Scientist: The target is the bacterial mRNA interferase MazF: MSKEQTFCRGDVVLVSFPYVTEPTRTKVRPAVIIQNNVGNRFSPNLIVAAISSQLPRREYPPNLIVRQDSPEAEGTGLDGDSVIQAEVILTVPKTSVVKRLGQFNDVTMRAIDQCVKVSLGL

The starting nanobody, numbered sequentially along its chain, is: EVQLVESGGGLVQPGGSLTLSCAASGFTVSPYINAWYRQAPGKKRELVAGIDKNGDTFYMDSVKGRFTISRDNAKNSVYLQMNSLRAEDTAVYYCAAVERMDDDPLYWGQGTLVTVSS

All structures and binding effects here are computed, not measured.

What does D103Q do in the binder's CDR3?

Colleague: The aspartate only grazes target S53 and Q54. With glutamine, predicted affinity is higher, and this mutant becomes the working design. Q103 forms a hydrogen bond with target S53, although binder M101 stops resting against target D79. The longer, neutral side chain probably reaches the serine more easily.

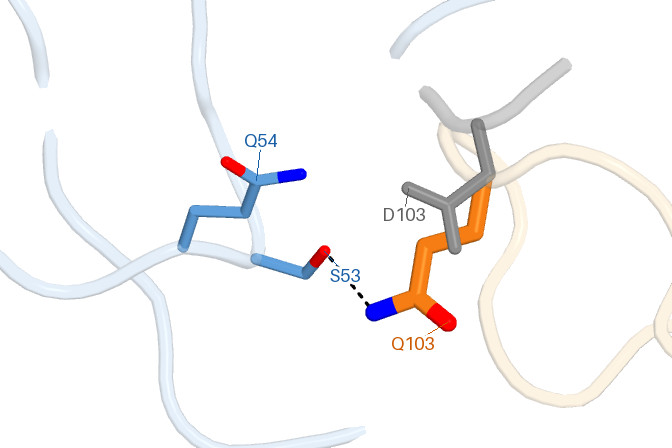
Binder D103Q beside target S53 and Q54, with the old side chain gray, the new one orange and target residues blue. Only one of the repeated predictions is pictured each time, with dashes for its possible hydrogen bonds; some don't hold up in repeat predictions, and the text doesn't count them.

Scientist: What about M101F in the same loop?

Colleague: The methionine lies against target L14 and hydrogen-bonds through its backbone to target D79. The modelled interface improves with phenylalanine, so it is carried forward. F101 keeps those interactions and also presses against target D79 and L101. A rigid ring plausibly fills this partly hydrophobic site more fully than flexible methionine.

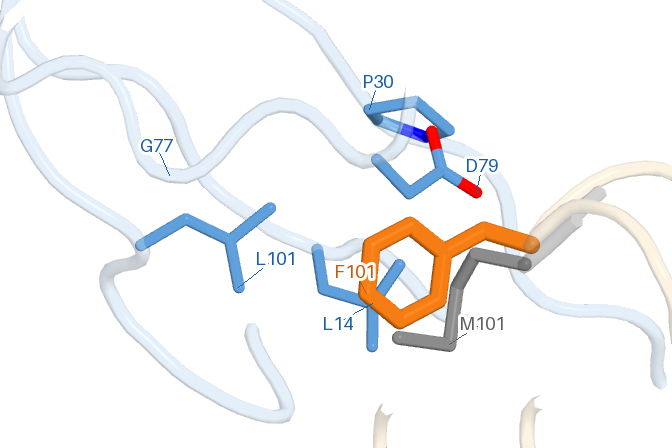
Binder M101F among target L14, P30, G77, D79 and L101.

Scientist: Suppose the binder takes D56Y, R100Y and F101W together.

Colleague: D56, in CDR2, just brushes target K99, and F101 sits against target L14, D79 and L101. R100 lies along target S53, D79 and G80, forming a salt bridge with D79 and hydrogen bonds with S82 and the backbone of G80 and D81.

This mutant is predicted to bind far worse and is set aside. It cannot be placed reliably on the target, so its contacts are unknown. Losing the arginine's polar network is a plausible cause, but the added bulk at 56 or 101 could also contribute.

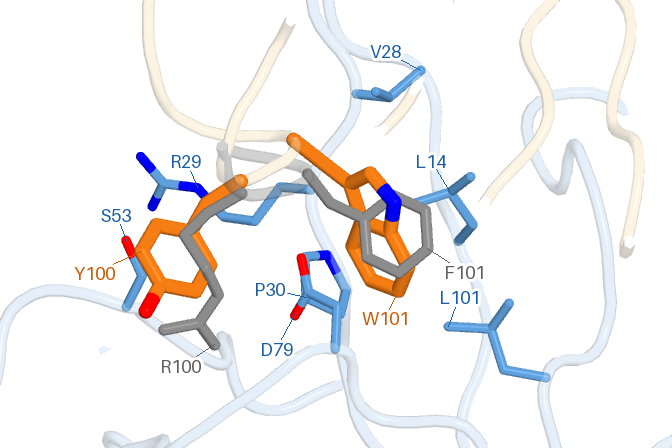
Binder F101W and R100Y laid onto the earlier design's pose, near target L14, R29, S53, D79 and L101.

Scientist: How does binder F101L fare alone?

Colleague: It removes the ring that meets target L14, D79 and L101. Predicted affinity is much lower, and the working design keeps phenylalanine. Leucine retains only the L14 contact, the backbone hydrogen bond to D79 disappears, and binder D102 loses touch with target R29. In this background, the smaller side chain seems to seat the loop less well.

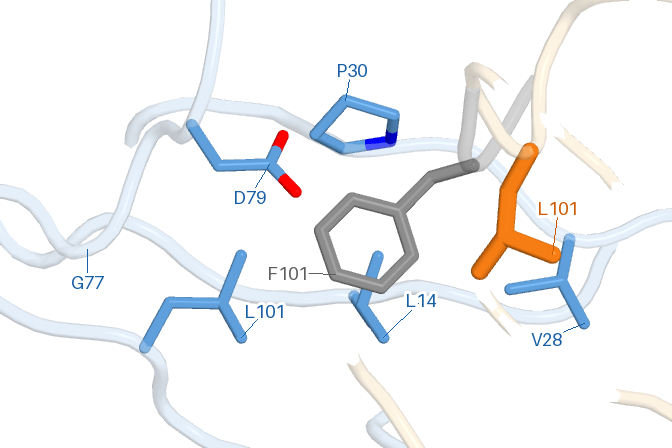
Binder F101L with target L14, V28, P30, G77, D79 and L101.

Scientist: And binder D52L, V98Q and F101L in combination?

Colleague: Neither D52 in CDR2 nor V98 in CDR3 has a consistent target partner, while F101 has the contacts just described. The calculation favors this mutant, and all three substitutions enter the working design.

Binder L101 now touches target L14 and D79 and keeps the backbone hydrogen bond. L52 only skims target L101, and Q98 still has no stable contact. Elsewhere, binder I33 meets target D79 and binder M60 meets target V28, while binder D102 and D104 lose contacts with target R29 and Y19, respectively. Since F101L alone is strongly disfavored, one or both of its companions apparently compensate, perhaps by shifting how the loops settle. Their separate effects are unknown.

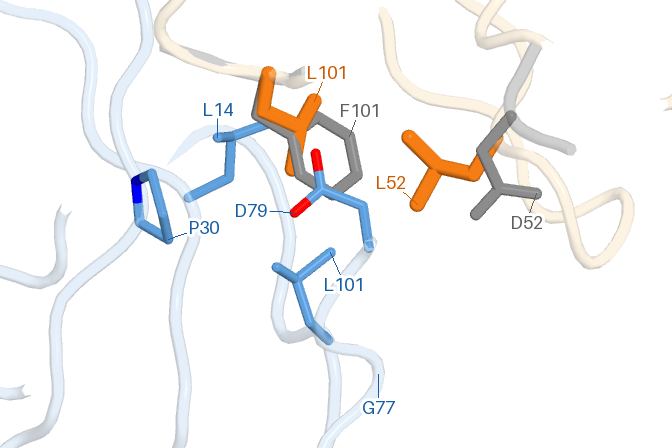
Binder F101L and D52L with target L14, P30, G77, D79 and L101.

Scientist: What happens with D56E in CDR2?

Colleague: D56 now rests against target K99. Predicted affinity is about the same with glutamate, so aspartate stays. E56 adds a salt bridge to K99, and binder D104 gains one to target R25, while binder K44 leaves target E22. Exposed charge pairs may gain little over their interactions with water.

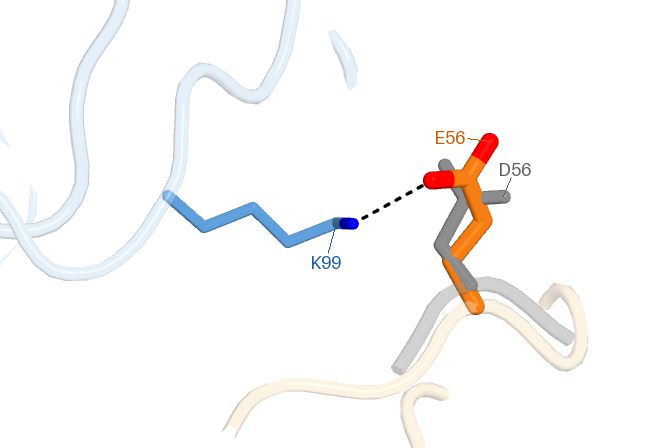
Binder D56E beside target K99.

Scientist: What does E99M do in CDR3?

Colleague: The glutamate makes only glancing contact with target D79. The mutant is level by the score and is not adopted. Methionine is equally peripheral, which suggests that neither charge nor hydrophobicity matters much here.

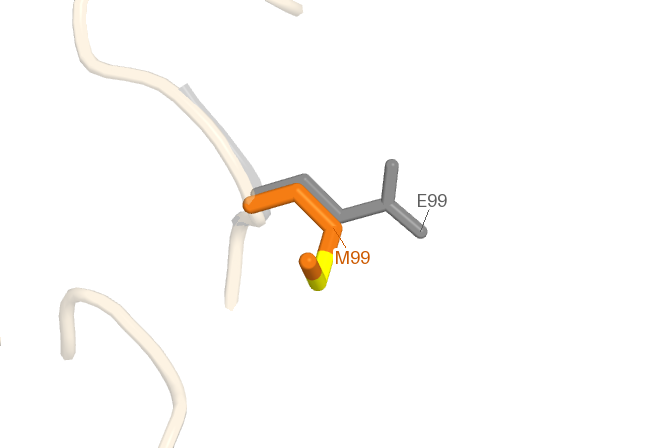
Binder E99M, with no target residue close enough to draw.

Scientist: And Y59V in CDR2?

Colleague: The tyrosine scarcely reaches target V98. The modelled interface is essentially unchanged, and Y59 remains. Valine makes the same marginal contact, so the ring probably contributes little.

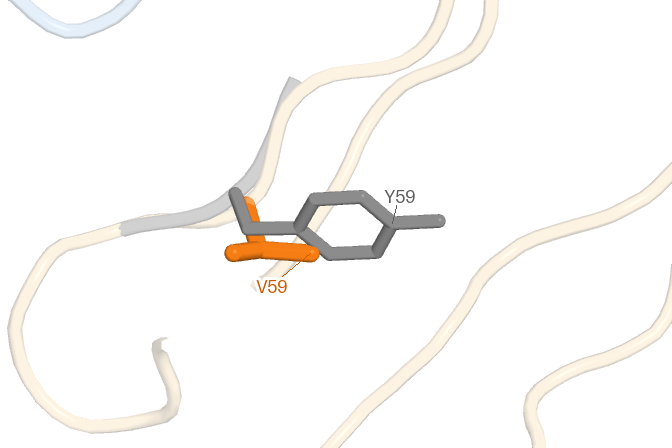
Binder Y59V, with no target residue within drawing range.

Scientist: What if binder D56G removes that side chain altogether?

Colleague: That takes away the aspartate leaning on target K99. The calculation has no clear preference, so the working design stands. Glycine hardly meets K99, but binder L52 now lies against that lysine. Binder D102 also gains contact with target R29, while binder K44 loses target E22. These shifts may offset one another.

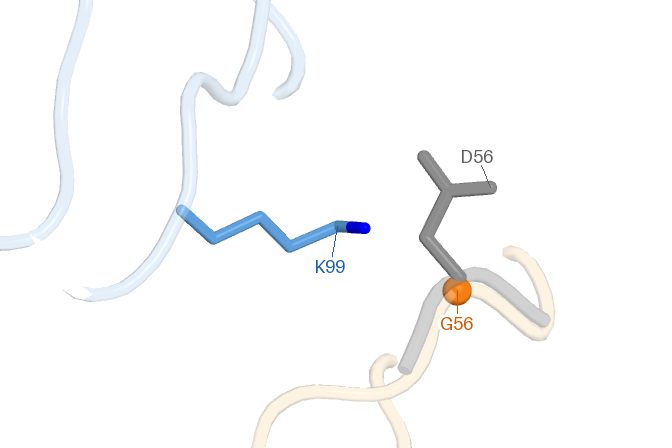
Binder D56G beside target K99.

Scientist: How about shortening the binder's amide with Q103N?

Colleague: Q103 hydrogen-bonds to target S53. The mutant is predicted to bind about equally well, and glutamine is retained. Asparagine preserves that bond, and binder D102 picks up contact with target R29. Either amide seems able to serve the serine, so neutral amide chemistry may matter more than length.

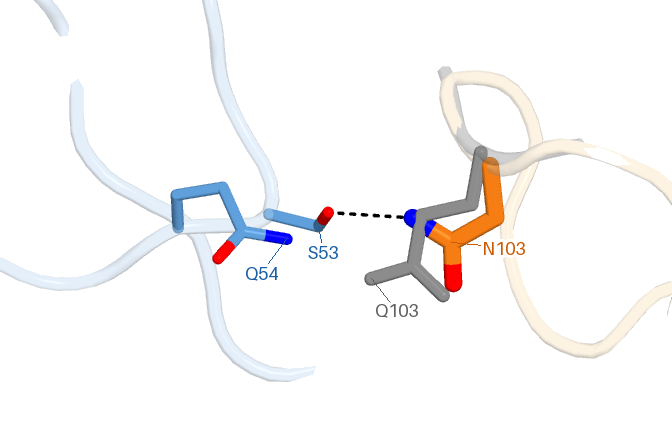
Binder Q103N beside target S53 and Q54.

Scientist: What does binder Y59T give?

Colleague: Again, the tyrosine being replaced is at the fringe of target V98. Predicted affinity holds steady, and the substitution is left out. Threonine stays at that fringe, while binder K44 loses contact with target E22. Together with valine, this suggests a tolerant position.

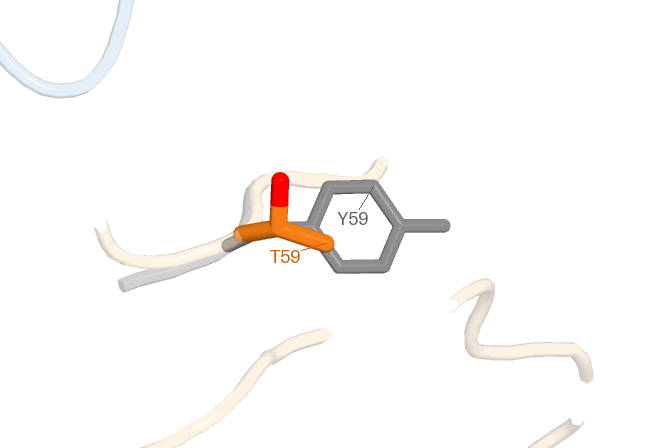
Binder Y59T, with no target residue near enough to show.

Scientist: And L101W in the binder's CDR3?

Colleague: The leucine contacts target L14 and D79, with a backbone hydrogen bond to D79. The modelled interface deteriorates, so leucine stays. Tryptophan reaches target P30 and L101 as well, but its backbone bonds to target T26 instead of D79. Binder K53 gains packing against D79, while binder I33 loses it and binder K44 leaves target E22. The bulky ring may displace the loop, costing more than the extra contact provides.

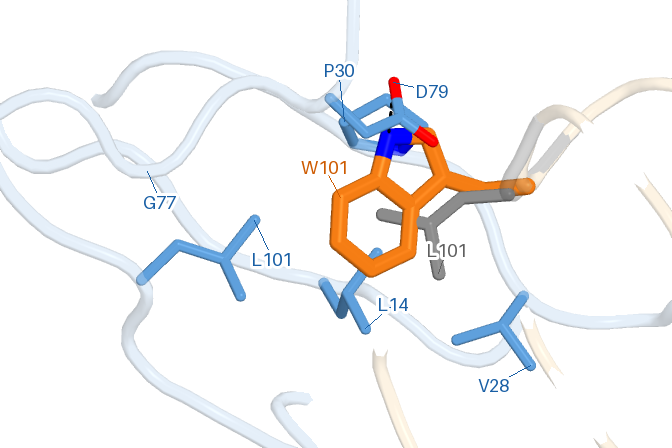
Binder L101W among target L14, V28, P30, G77, D79 and L101.

Scientist: What comes of T57E in CDR2?

Colleague: T57 uses its backbone to hydrogen-bond with target K99. The two designs are comparable by the score, and threonine is kept. E57 makes the same bond, which probably explains the tolerance, since it needs no particular side chain. Binder D102 and D104 gain contacts with target R29 and R25, respectively, and binder K44 loses target E22, with no evident net effect.

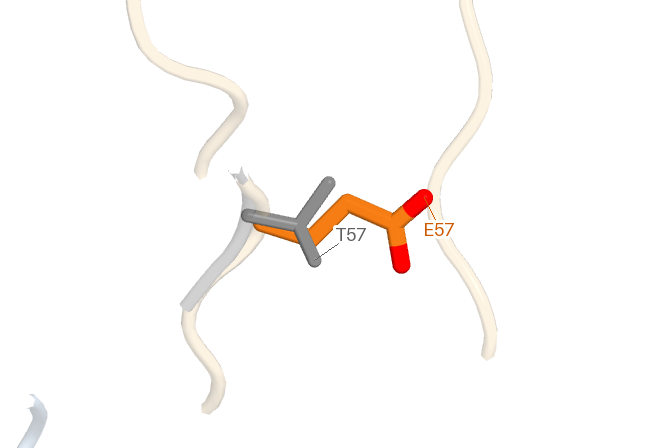
Binder T57E, with no target residue close enough to draw.

Scientist: Consider binder D56R, F58I and D102E together.

Colleague: D56 rests on target K99, F58 lies across target L14, V98 and K99, and D102 sits against target S53, hydrogen-bonding to its side chain and backbone. The calculation strongly disfavors the combination, and none of it is kept.

R56 reaches the backbone of target R100 and L101 but brings a positive charge close to K99. I58 loses target V98. E102 preserves the S53 bonds and adds contacts with target K27 and R29, while binder L101 stops packing against target D79. Charge repulsion and loss of the ring are plausible causes, though this mutant cannot separate the three substitutions.

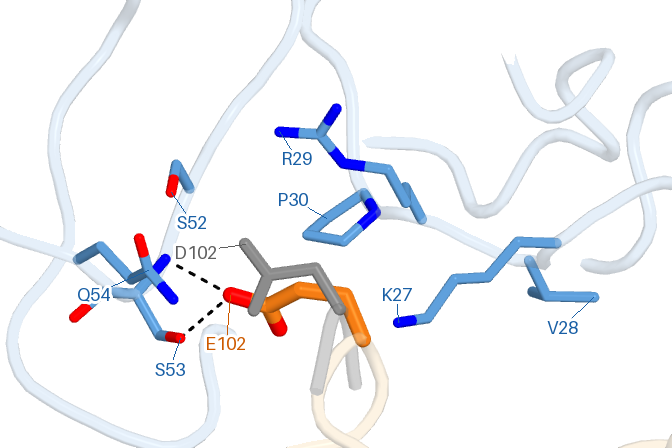
Binder D102E near target K27, R29, S52, S53 and Q54.

Scientist: How does binder E99S compare?

Colleague: The original glutamate only brushes target D79. Predicted binding is much the same, so E99 remains. Serine brushes D79 too, and, as with methionine, the position seems too loosely engaged to matter much.

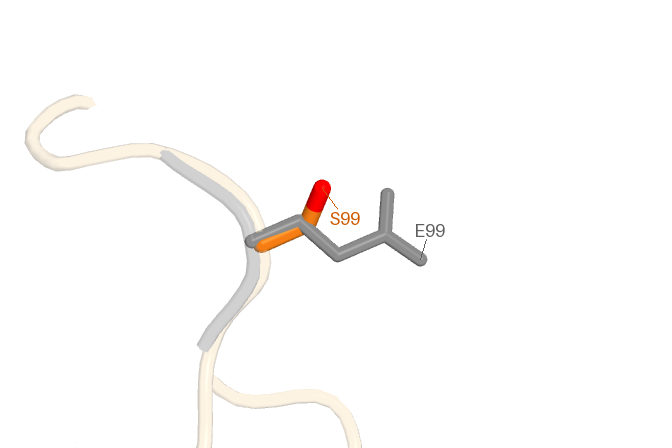
Binder E99S, with no target residue within drawing range.

Scientist: What about F58L in CDR2?

Colleague: The phenylalanine spans target L14, V98 and K99. Leucine is inferior by the score and is not carried forward. It touches only V98 of that patch, and binder L101 loses its packing against target D79. Binder Q103 settles onto target S53, but binder K44 approaches the like-charged target R25. A broad ring probably covers the hydrophobic residues and the lysine's aliphatic stem better than leucine can.

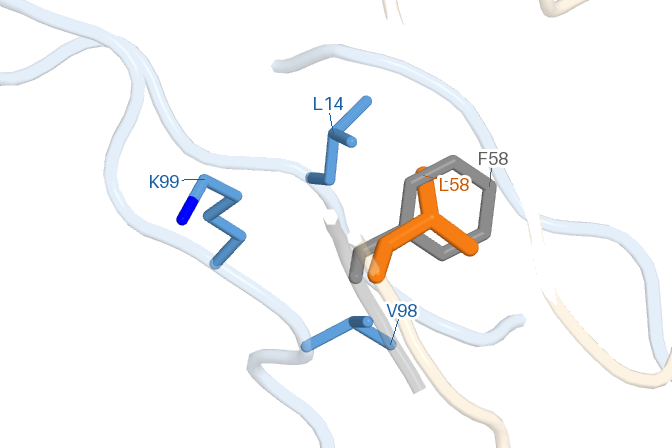
Binder F58L with target L14, V98 and K99.

Scientist: And I33Y in CDR1?

Colleague: The isoleucine sits against target D79. With tyrosine, predicted affinity is lower, so I33 stays. Y33 keeps that contact and adds a hydrogen bond to D79. Binder K53 also presses against D79, and binder D102 against target R29 and S52, but binder L101 loses its D79 packing. The ring may crowd CDR3, although the contacts do not clearly explain the result.

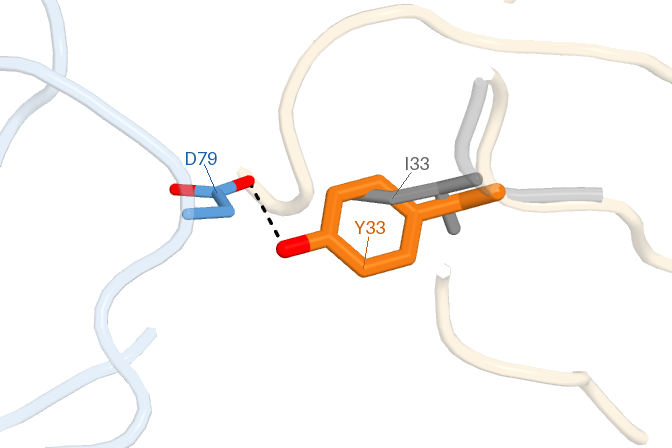
Binder I33Y beside target D79.

Scientist: What does binder F58V do?

Colleague: It replaces the same ring over target L14, V98 and K99. This mutant is predicted to bind worse, and phenylalanine is retained. Valine reaches only K99. Binder I33 and K44 lose target D79 and E22, respectively, although binder D102 gains target R29. Like leucine, valine appears too small to span the patch.

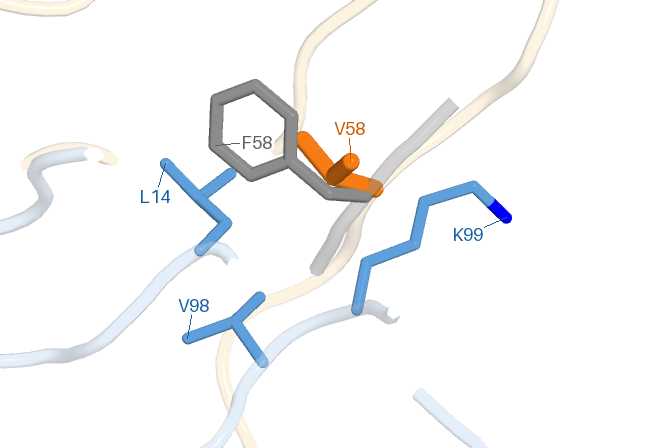
Binder F58V with target L14, V98 and K99.

Scientist: Which design comes out best overall?

Colleague: The one carrying D52L, V98Q, M101L and D103Q relative to the start. Its predicted affinity is far higher than the starting nanobody's, and its interface is modelled with confidence.

Its sequence is: EVQLVESGGGLVQPGGSLTLSCAASGFTVSPYINAWYRQAPGKKRELVAGILKNGDTFYMDSVKGRFTISRDNAKNSVYLQMNSLRAEDTAVYYCAAQERLDQDPLYWGQGTLVTVSS

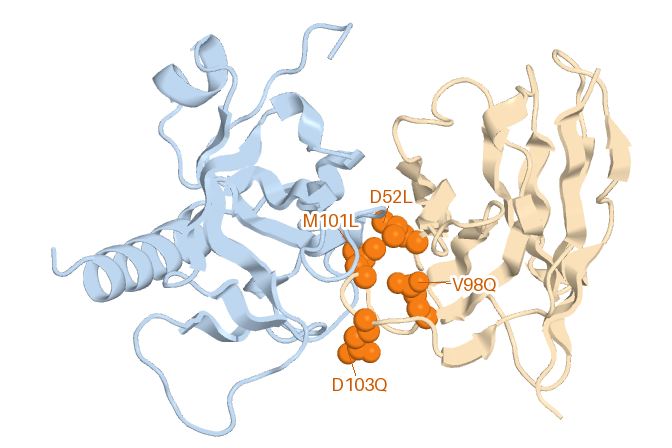
The whole final complex, with the target pale blue, the binder pale orange and side chains that differ from the start as orange spheres.

Scientist: So what does this target want from a binder?

Colleague: The predictions favor a CDR3 that combines polar anchoring with a fitted hydrophobic residue. Binder R100 engages target D79 through S82, and binder D102 hydrogen-bonds to target S53, although neither is varied alone. A neutral amide at binder 103 also suits S53. At binder 101, the preference depends on context: phenylalanine is favored over methionine and leucine in the earlier background, while leucine does well alongside L52 and Q98.

Outside CDR3, the calculation favors phenylalanine at binder 58, over target L14, V98 and K99, and isoleucine at binder 33, beside target D79. The backbone of binder 57 holds target K99, and framework L47 and M60 cover target V28. Binder positions 56, 57, 59 and 99 accept the single substitutions tried without predicted gain.

The predictions argue against smaller aliphatic residues at binder 58, tyrosine at 33 and tryptophan at 101. Replacing binder R100 or placing a positive charge beside target K99 also looks risky, though that evidence comes only from combined substitutions.